The starting design is a nanobody directed at a YqcC family protein from Paraglaciecola, and the model finds no reliable way to seat it on that target. Every structure and outcome here comes from computer prediction, and none has been confirmed by experiment.

Target sequence: MPRSYSEVEIQLEKLTENLQNTGLWSDKQPSQEAMASVVPFAVDTMPLENWLQFIFIPNMRELIKNKLPLPSKLKILPIAELSFVHVANKQFLLTNIRNIDELFDGELDE

Starting nanobody: QVQLQESGGGLVQPGGSLRLSCAASGTSLEFSVMGWYRQAPGKERELVASINGDGGTGYAESVEGRFTISRDNVKNTLYLQMNSLKPEDTAMYYCRDIFTNSWGQGTQVTVSS

The two are predicted to dock like this:
Amino acid sequence: MPRSYSEVEIQLEKLTENLQNTGLWSDKQPSQEAMASVVPFAVDTMPLENWLQFIFIPNMRELIKNKLPLPSKLKILPIAELSFVHVANKQFLLTNIRNIDELFDGELDE
Amino acid sequence: QVQLQESGGGLVQPGGSLRLSCAASGTSLEFSVMGWYRQAPGKERELVASINGDGGTGYAESVEGRFTISRDNVKNTLYLQMNSLKPEDTAMYYCRDIFTNSWGQGTQVTVSS
């Protein structure tokens, strides 16, 4: 099981930078109602970049800080490719998201 | 729609045991990080235990060795086995799907003589 907390933290730092560099990082948190979405990736209440910034990154950091188990599978890249189709300079962001998904890929030697 | 429903709370004497259940619908536990949280009167909600899709677990120091989190993927149900209960374990217990930020309604656990 090669995923470590430090590897994940490095990718979360890169994700923050890439969201900033693409202009997707927001100064305003979504409403409490939007944050309470029960739909995967909160697609019913917020764009994917808000889910990444306000739900995914903070929750992953909470798990790391408390030495809690990380997710066993994660598939953000497919929805990111769809959500960011019109984003300029998206290649570093999409590569970063692919690397994050691969940290949680359960397949060995692939 | 993710829906979480806790059960199994109640009144027990110190040293007793309870098993909490959290039935989940609208999501698959094997792809989520699930947690049990508790909130005692006048206190903030605190994480008690968590489990990921591969069965990796984590516990708050105050409950480690006494509580065991587990899940049944066929029943899509999360469990918390609570042994050697103490009065300070008295709280409302909630299950949570961390990434959808979904919470159950809570089940009361009271440890009193």

Residues are numbered sequentially along each chain, without an antibody numbering scheme. Swaps are always in the nanobody, and each variant is built on and compared with the current lead, the best design so far.

What does G58Q+Y59I do to CDR2, where neither old residue has contacts that can be assigned?

Prediction: The variant is less likely to bind, by the model, and the starting design stays. It too lacks a dependable pose, so contacts cannot explain the drop.

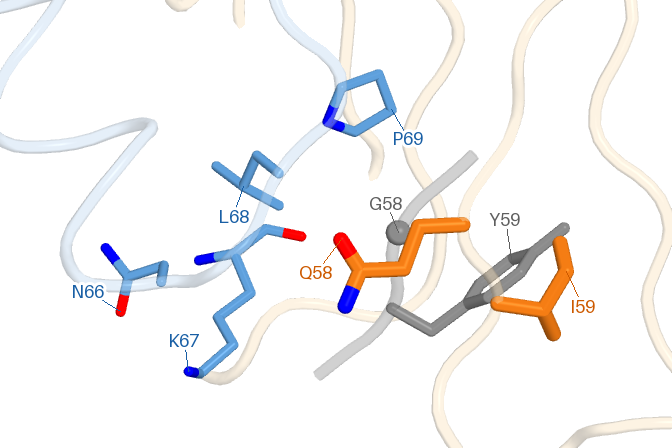
G58Q+Y59I beside target Asn66, Lys67, Leu68 and Pro69, with old side chains gray, new ones orange and target residues blue. Throughout, dashed lines are the polar contacts of just the one model drawn; only those that persist from model to model count as bonds in the text.

What about I98F, which puts an aromatic ring in the still unplaced CDR3?

Prediction: By the model, binding is more likely, and this becomes the current lead. The nanobody now docks, with Phe98 against target Asn59, Glu62, Leu63 and Leu68 and its backbone hydrogen-bonded to Asn59. The broad ring probably covers the two leucines better than isoleucine can.

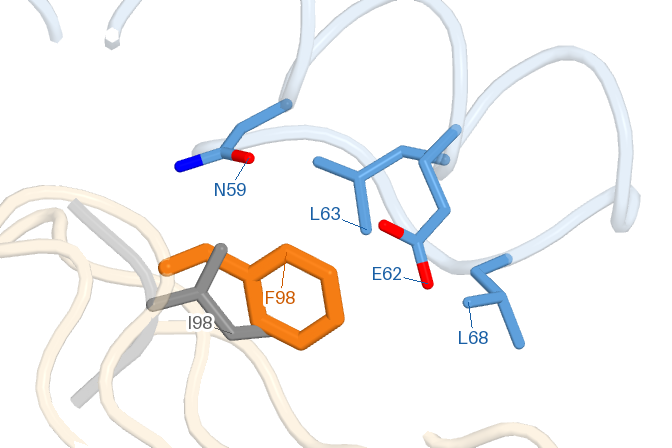
I98F with target Asn59, Glu62, Leu63 and Leu68.

Ser28 in CDR1 has no consistent contact, and Gly56 in CDR2 grazes target Pro69. How does S28L+G56N fare?

Prediction: The model rates it more likely to bind, and both swaps are kept. Asn56 rests against target Met1 and Pro69, while Leu28 finds no stable partner. That suggests Asn56 contributes, though neither swap is tested alone.

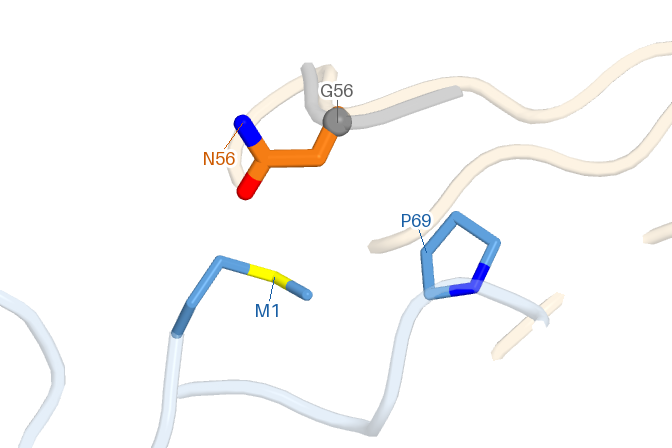
G56N with target Met1 and Pro69.

Ser50 in CDR2 brushes target Leu68 and Pro69, while Phe99 in CDR3 nestles among target Trp51, Phe56, Met60, Leu63 and Pro71. What happens when S50I+F99W enlarges both?

Prediction: Binding becomes far less likely in the model, and no clear pose remains. Tryptophan may overfill the hydrophobic pocket, or isoleucine may crowd the CDR2 contact.

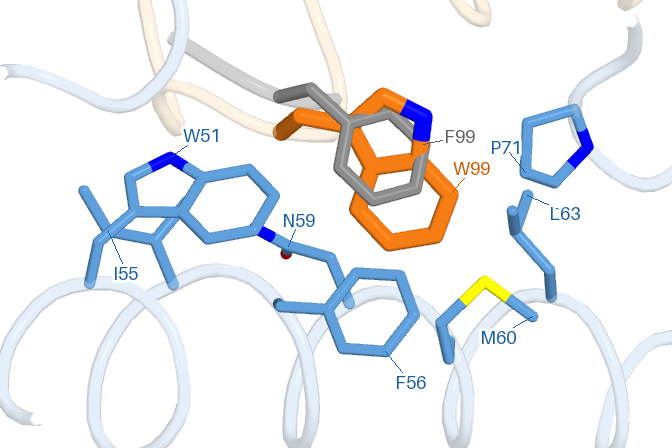
F99W, overlaid on the earlier design's pose, with target Trp51, Phe56, Met60, Leu63 and Pro71.

In CDR2, Asn52 lies against target Pro69 and hydrogen-bonds to the Leu70 backbone, and Asn56 touches target Met1 and Pro69. What follows from N52Q+N56V?

Prediction: This variant is far less likely to bind, by the model, and cannot be placed reliably. The longer glutamine may misalign the hydrogen bond, though valine could also be responsible.

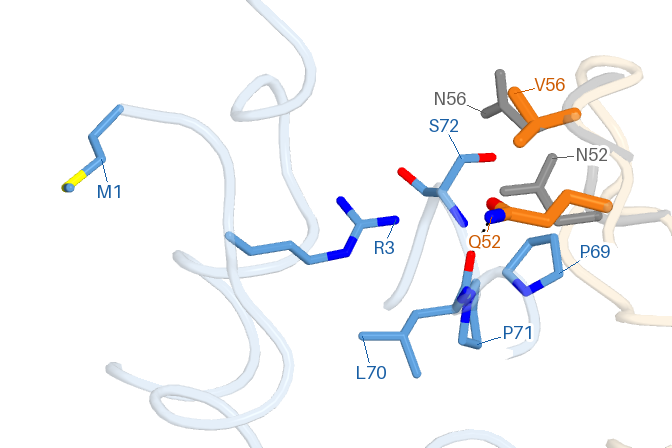
N52Q+N56V near target Met1, Pro69, Leu70 and Ser72.

And N52D alone, which keeps the size of the side chain bonded to target Leu70 but adds a charge?

Prediction: The modelled pose is lost, and binding is far less likely. Asparagine's side chain can donate a hydrogen bond to a backbone carbonyl and aspartate's cannot, so this site plausibly needs a donor of just that reach.

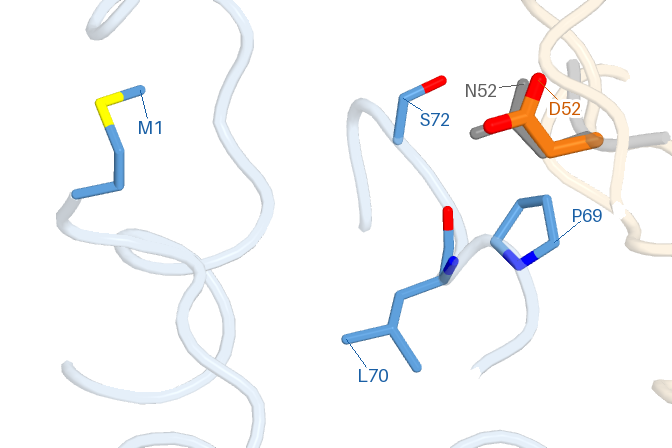
N52D with target Met1, Pro69, Leu70 and Ser72.

Val33 in CDR1 sits against target Leu63, Leu70 and Pro71, and Thr100 in CDR3 against target Val38. What does V33S+T100Y do?

Prediction: It leaves the nanobody far less likely to bind, by the model, with no settled position. Serine may give up hydrophobic packing, and tyrosine may be too bulky.

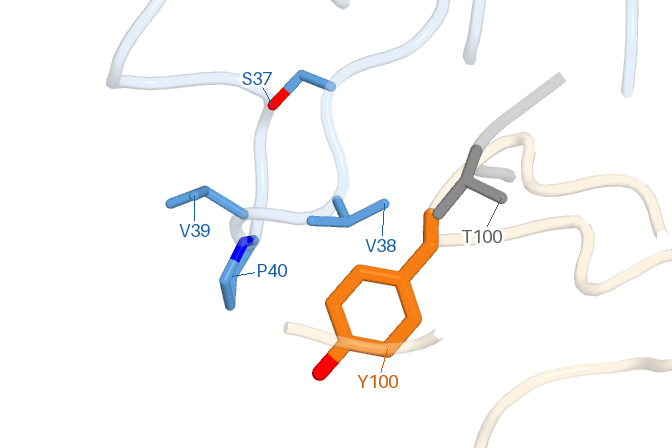
T100Y with target Ser37, Val38, Val39 and Pro40.

Phe31 in CDR1 touches target Phe41 and Leu74. What if F31T+V33I shrinks it while enlarging Val33 beside target Leu63 and Pro71?

Prediction: The model finds binding far less likely and the docking uncertain. Either the missing ring or crowding at position 33 could account for this.

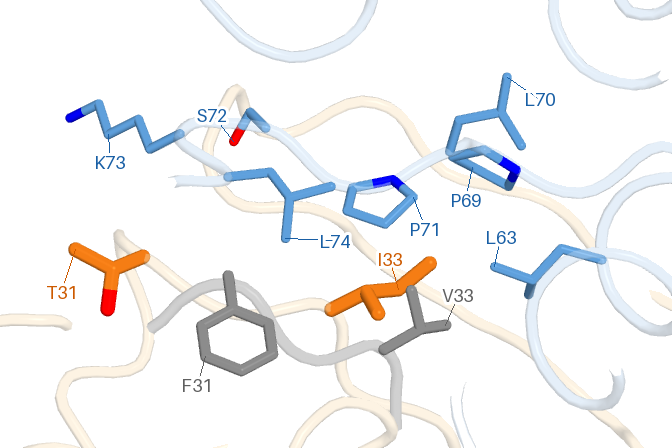
F31T+V33I with target Leu63, Leu70, Pro71 and Leu74.

Leu29 in CDR1 contacts target Pro40, and Phe99 still occupies the pocket by target Trp51 and Phe56. How does L29M+F99L compare?

Prediction: It is far more likely to bind, by the model, and becomes the current lead. Leu99 meets target Phe56 and Leu74, and its backbone hydrogen-bonds to Trp51, while Met29 has no lasting contact. The Thr100 backbone gains a bond to target Asn59, against which Phe98 stops packing, and Phe31 moves from target Phe41 and Leu74 to Lys73. The smaller leucine may let CDR3 settle into these backbone bonds, although Met29 may share the credit.

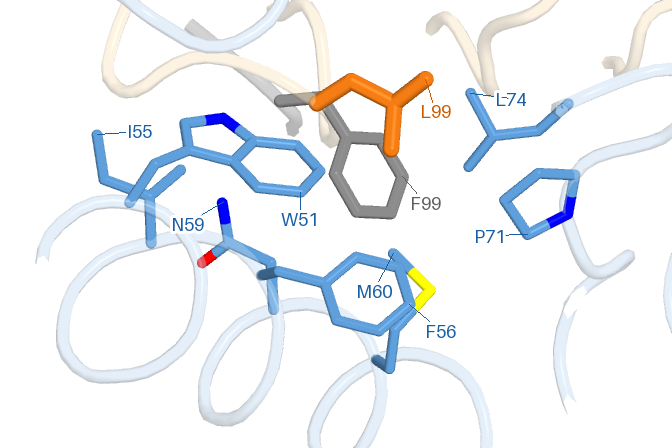
F99L with target Trp51, Phe56, Asn59 and Leu74.

Gly58 only skims target Pro69, while Thr100 touches target Val38 and bonds through its backbone to Asn59. What comes of making both hydrophobic with G58L+T100I?

Prediction: The pair is far less likely to bind, according to the model. Leu58 reaches target Leu68 and Pro69, and Ile100 keeps Val38 but loses the Asn59 bond. Nanobody Asp54 also lets go of target Ser72. These lost hydrogen bonds apparently outweigh the gains, which include a backbone bond from Phe31 to that serine.

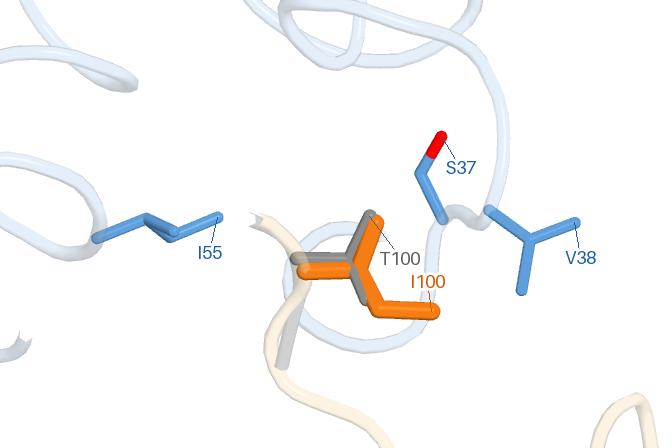
T100I with target Ser37, Val38 and Ile55.

Thr27 in CDR1 grazes target Val38, and Asn101 in CDR3 lightly meets target Met35, Ser37 and Ile55. How does T27Y+N101L turn out?

Prediction: Binding is far less likely, by the model. Leu101 packs against target Met35 and Ile55, and Tyr27 still hardly reaches Val38. The contacts do not explain the drop.

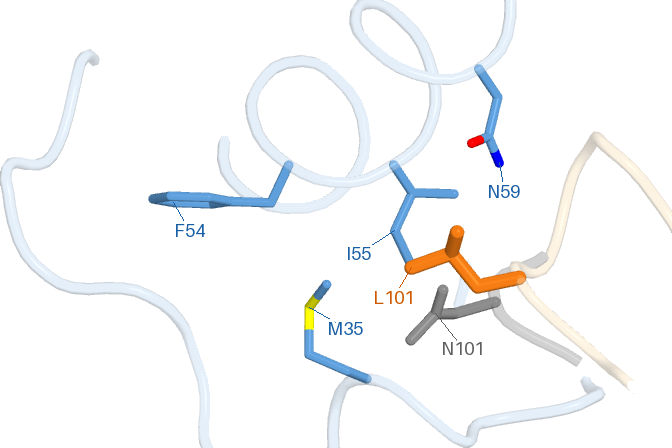
N101L with target Met35, Phe54, Ile55 and Asn59.

With Val33 against target Leu63, Leu70 and Pro71, and CDR2's Thr57 at the edge of target Pro69, what does V33L+T57F bring?

Prediction: The model can no longer place the nanobody and judges it far less likely to bind. Serine, isoleucine and leucine at position 33 all accompany a lost pose, suggesting a snug fit for valine, though each comes with a second swap.

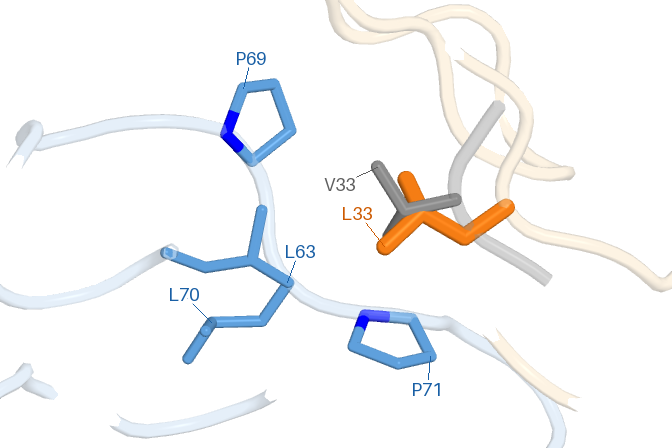
V33L with target Leu63, Pro69, Leu70 and Pro71.

What about T27I alone, at that glancing contact with target Val38?

Prediction: This variant comes out far less likely to bind in the model. Ile27 remains peripheral, nanobody Val2 replaces Gln3 against target Val38, and Thr100 loses its bond to target Asn59. A change at the rim may thus shift how CDR3 sits.

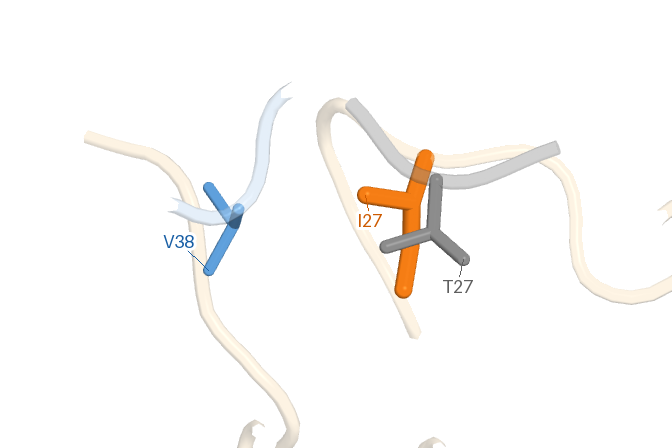
T27I with target Val38.

Phe31 leans on target Lys73, while Phe98 covers target Glu62 and Leu63 and bonds through its backbone to Asn59. What is the effect of F31W+F98R?

Prediction: By the model, binding is far less likely, and the pose becomes unreliable. Arginine could in principle pair with target Glu62, but it probably replaces the ring poorly against Leu63. The bulk of Trp31 may also matter.

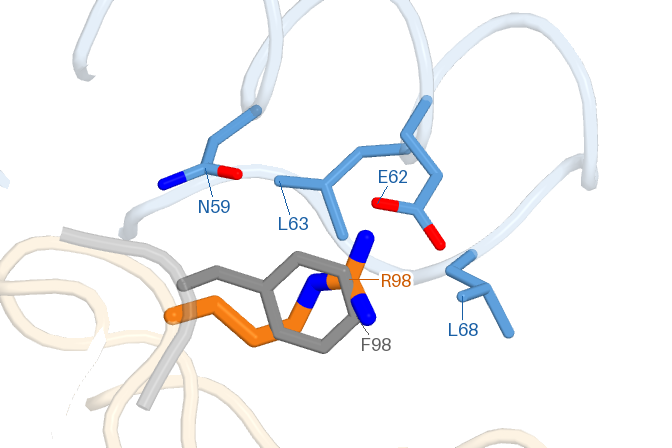
F98R with target Asn59, Glu62, Leu63 and Leu68.

Ser50 brushes target Leu68 and Pro69, and Gly58 just reaches that proline. Where does S50T+G58T leave the design?

Prediction: It is far less likely to bind, by the model. Both threonines touch target Leu68, Thr58 also meets Pro69, and Phe31 gains a backbone bond to target Ser72. However, Asp54 loses its bonds to that serine and Phe98 leaves target Glu62, so the added bulk may displace better contacts.

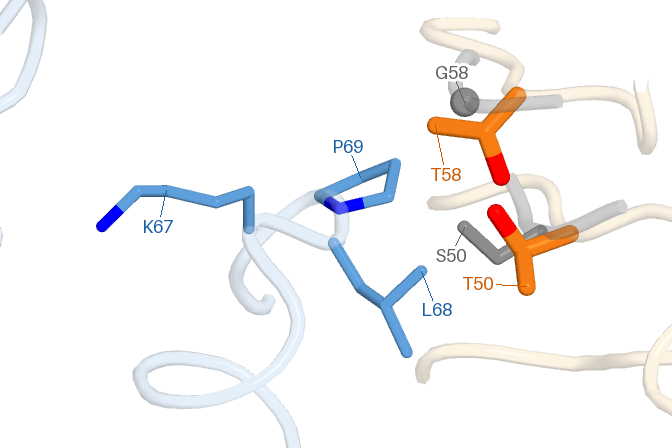
S50T+G58T with target Lys67, Leu68 and Pro69.

What if T100W alone replaces the threonine that touches target Val38 and bonds to Asn59?

Prediction: The model makes binding far less likely. Trp100 reaches target Pro40, Phe41 and Trp51, but the threonine's contacts disappear, as does Leu99's bond to target Trp51. As with isoleucine and perhaps tyrosine, a larger, more hydrophobic residue seems to disturb the CDR3 backbone.

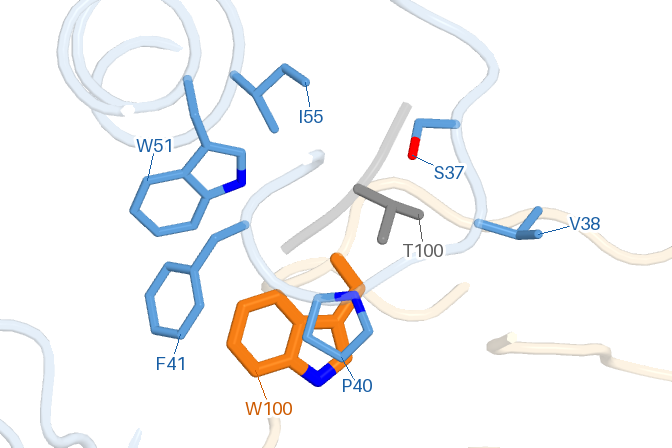
T100W with target Val38, Pro40, Phe41 and Trp51.

Phe31 rests on target Lys73, and the backbone of Gly53 in CDR2 bonds to target Ser72. How does F31M+G53D fare?

Prediction: The variant is more likely to bind, by the model, and both swaps are kept. Asp53 lies along target Pro71, Ser72 and Lys73, hydrogen-bonding to the Ser72 side chain and the backbones of Ser72 and Lys73. Met31 has no consistent partner, Asp54 releases target Ser72, and Ser50 and Asn101 settle against target Leu68 and Ile55, respectively. The new carboxylate plausibly takes over the hold on this loop, though its effect is not isolated.

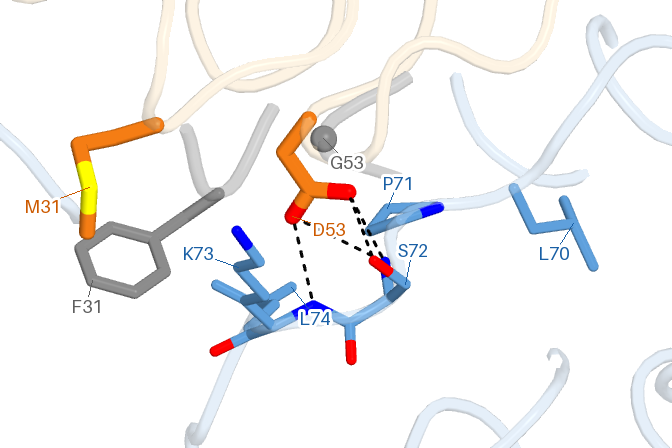
F31M+G53D with target Pro71, Ser72, Lys73 and Leu74.

The best design overall carries S28L+L29M+F31M+G53D+G56N+I98F+F99L and is far more likely to bind than the start, by the model, with a confidently predicted interface.

Final nanobody: QVQLQESGGGLVQPGGSLRLSCAASGTLMEMSVMGWYRQAPGKERELVASINDDGNTGYAESVEGRFTISRDNVKNTLYLQMNSLKPEDTAMYYCRDFLTNSWGQGTQVTVSS

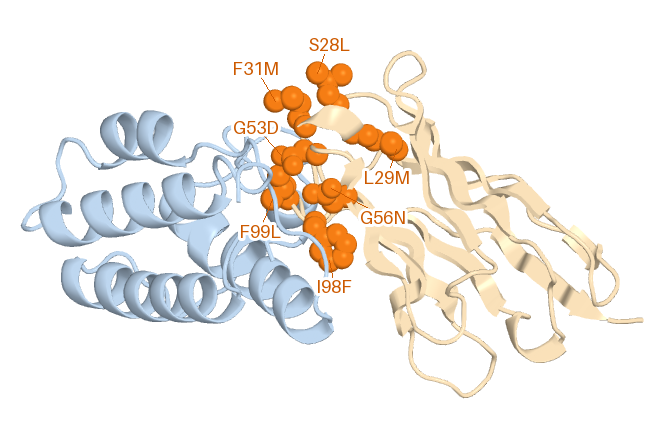
The final complex, with the target pale blue, the nanobody pale orange and side chains that differ from the start as orange spheres.

On this target, the predictions favor a CDR3 that combines fitted packing with backbone hydrogen bonds to target Trp51 and Asn59. That means an aromatic ring at nanobody position 98 over target Leu63, a medium hydrophobic residue such as leucine at 99, and a compact threonine at 100. Nanobody Tyr37 and Arg96, never varied, add a hydrogen bond and a salt bridge to target Glu62. Along the target loop from Pro69 to Lys73, the favored nanobody residues are valine at 33, asparagine at 52 and 56, and a hydrogen-bond acceptor such as aspartate at 53.

The predictions disfavor replacing nanobody Asn52, Thr27 or Thr100 and, on the evidence of paired swaps, adding bulk at 33, 50, 58 or 99. Extra packing is a poor trade in these models when it costs the hydrogen bonds that appear to seat CDR2 and CDR3.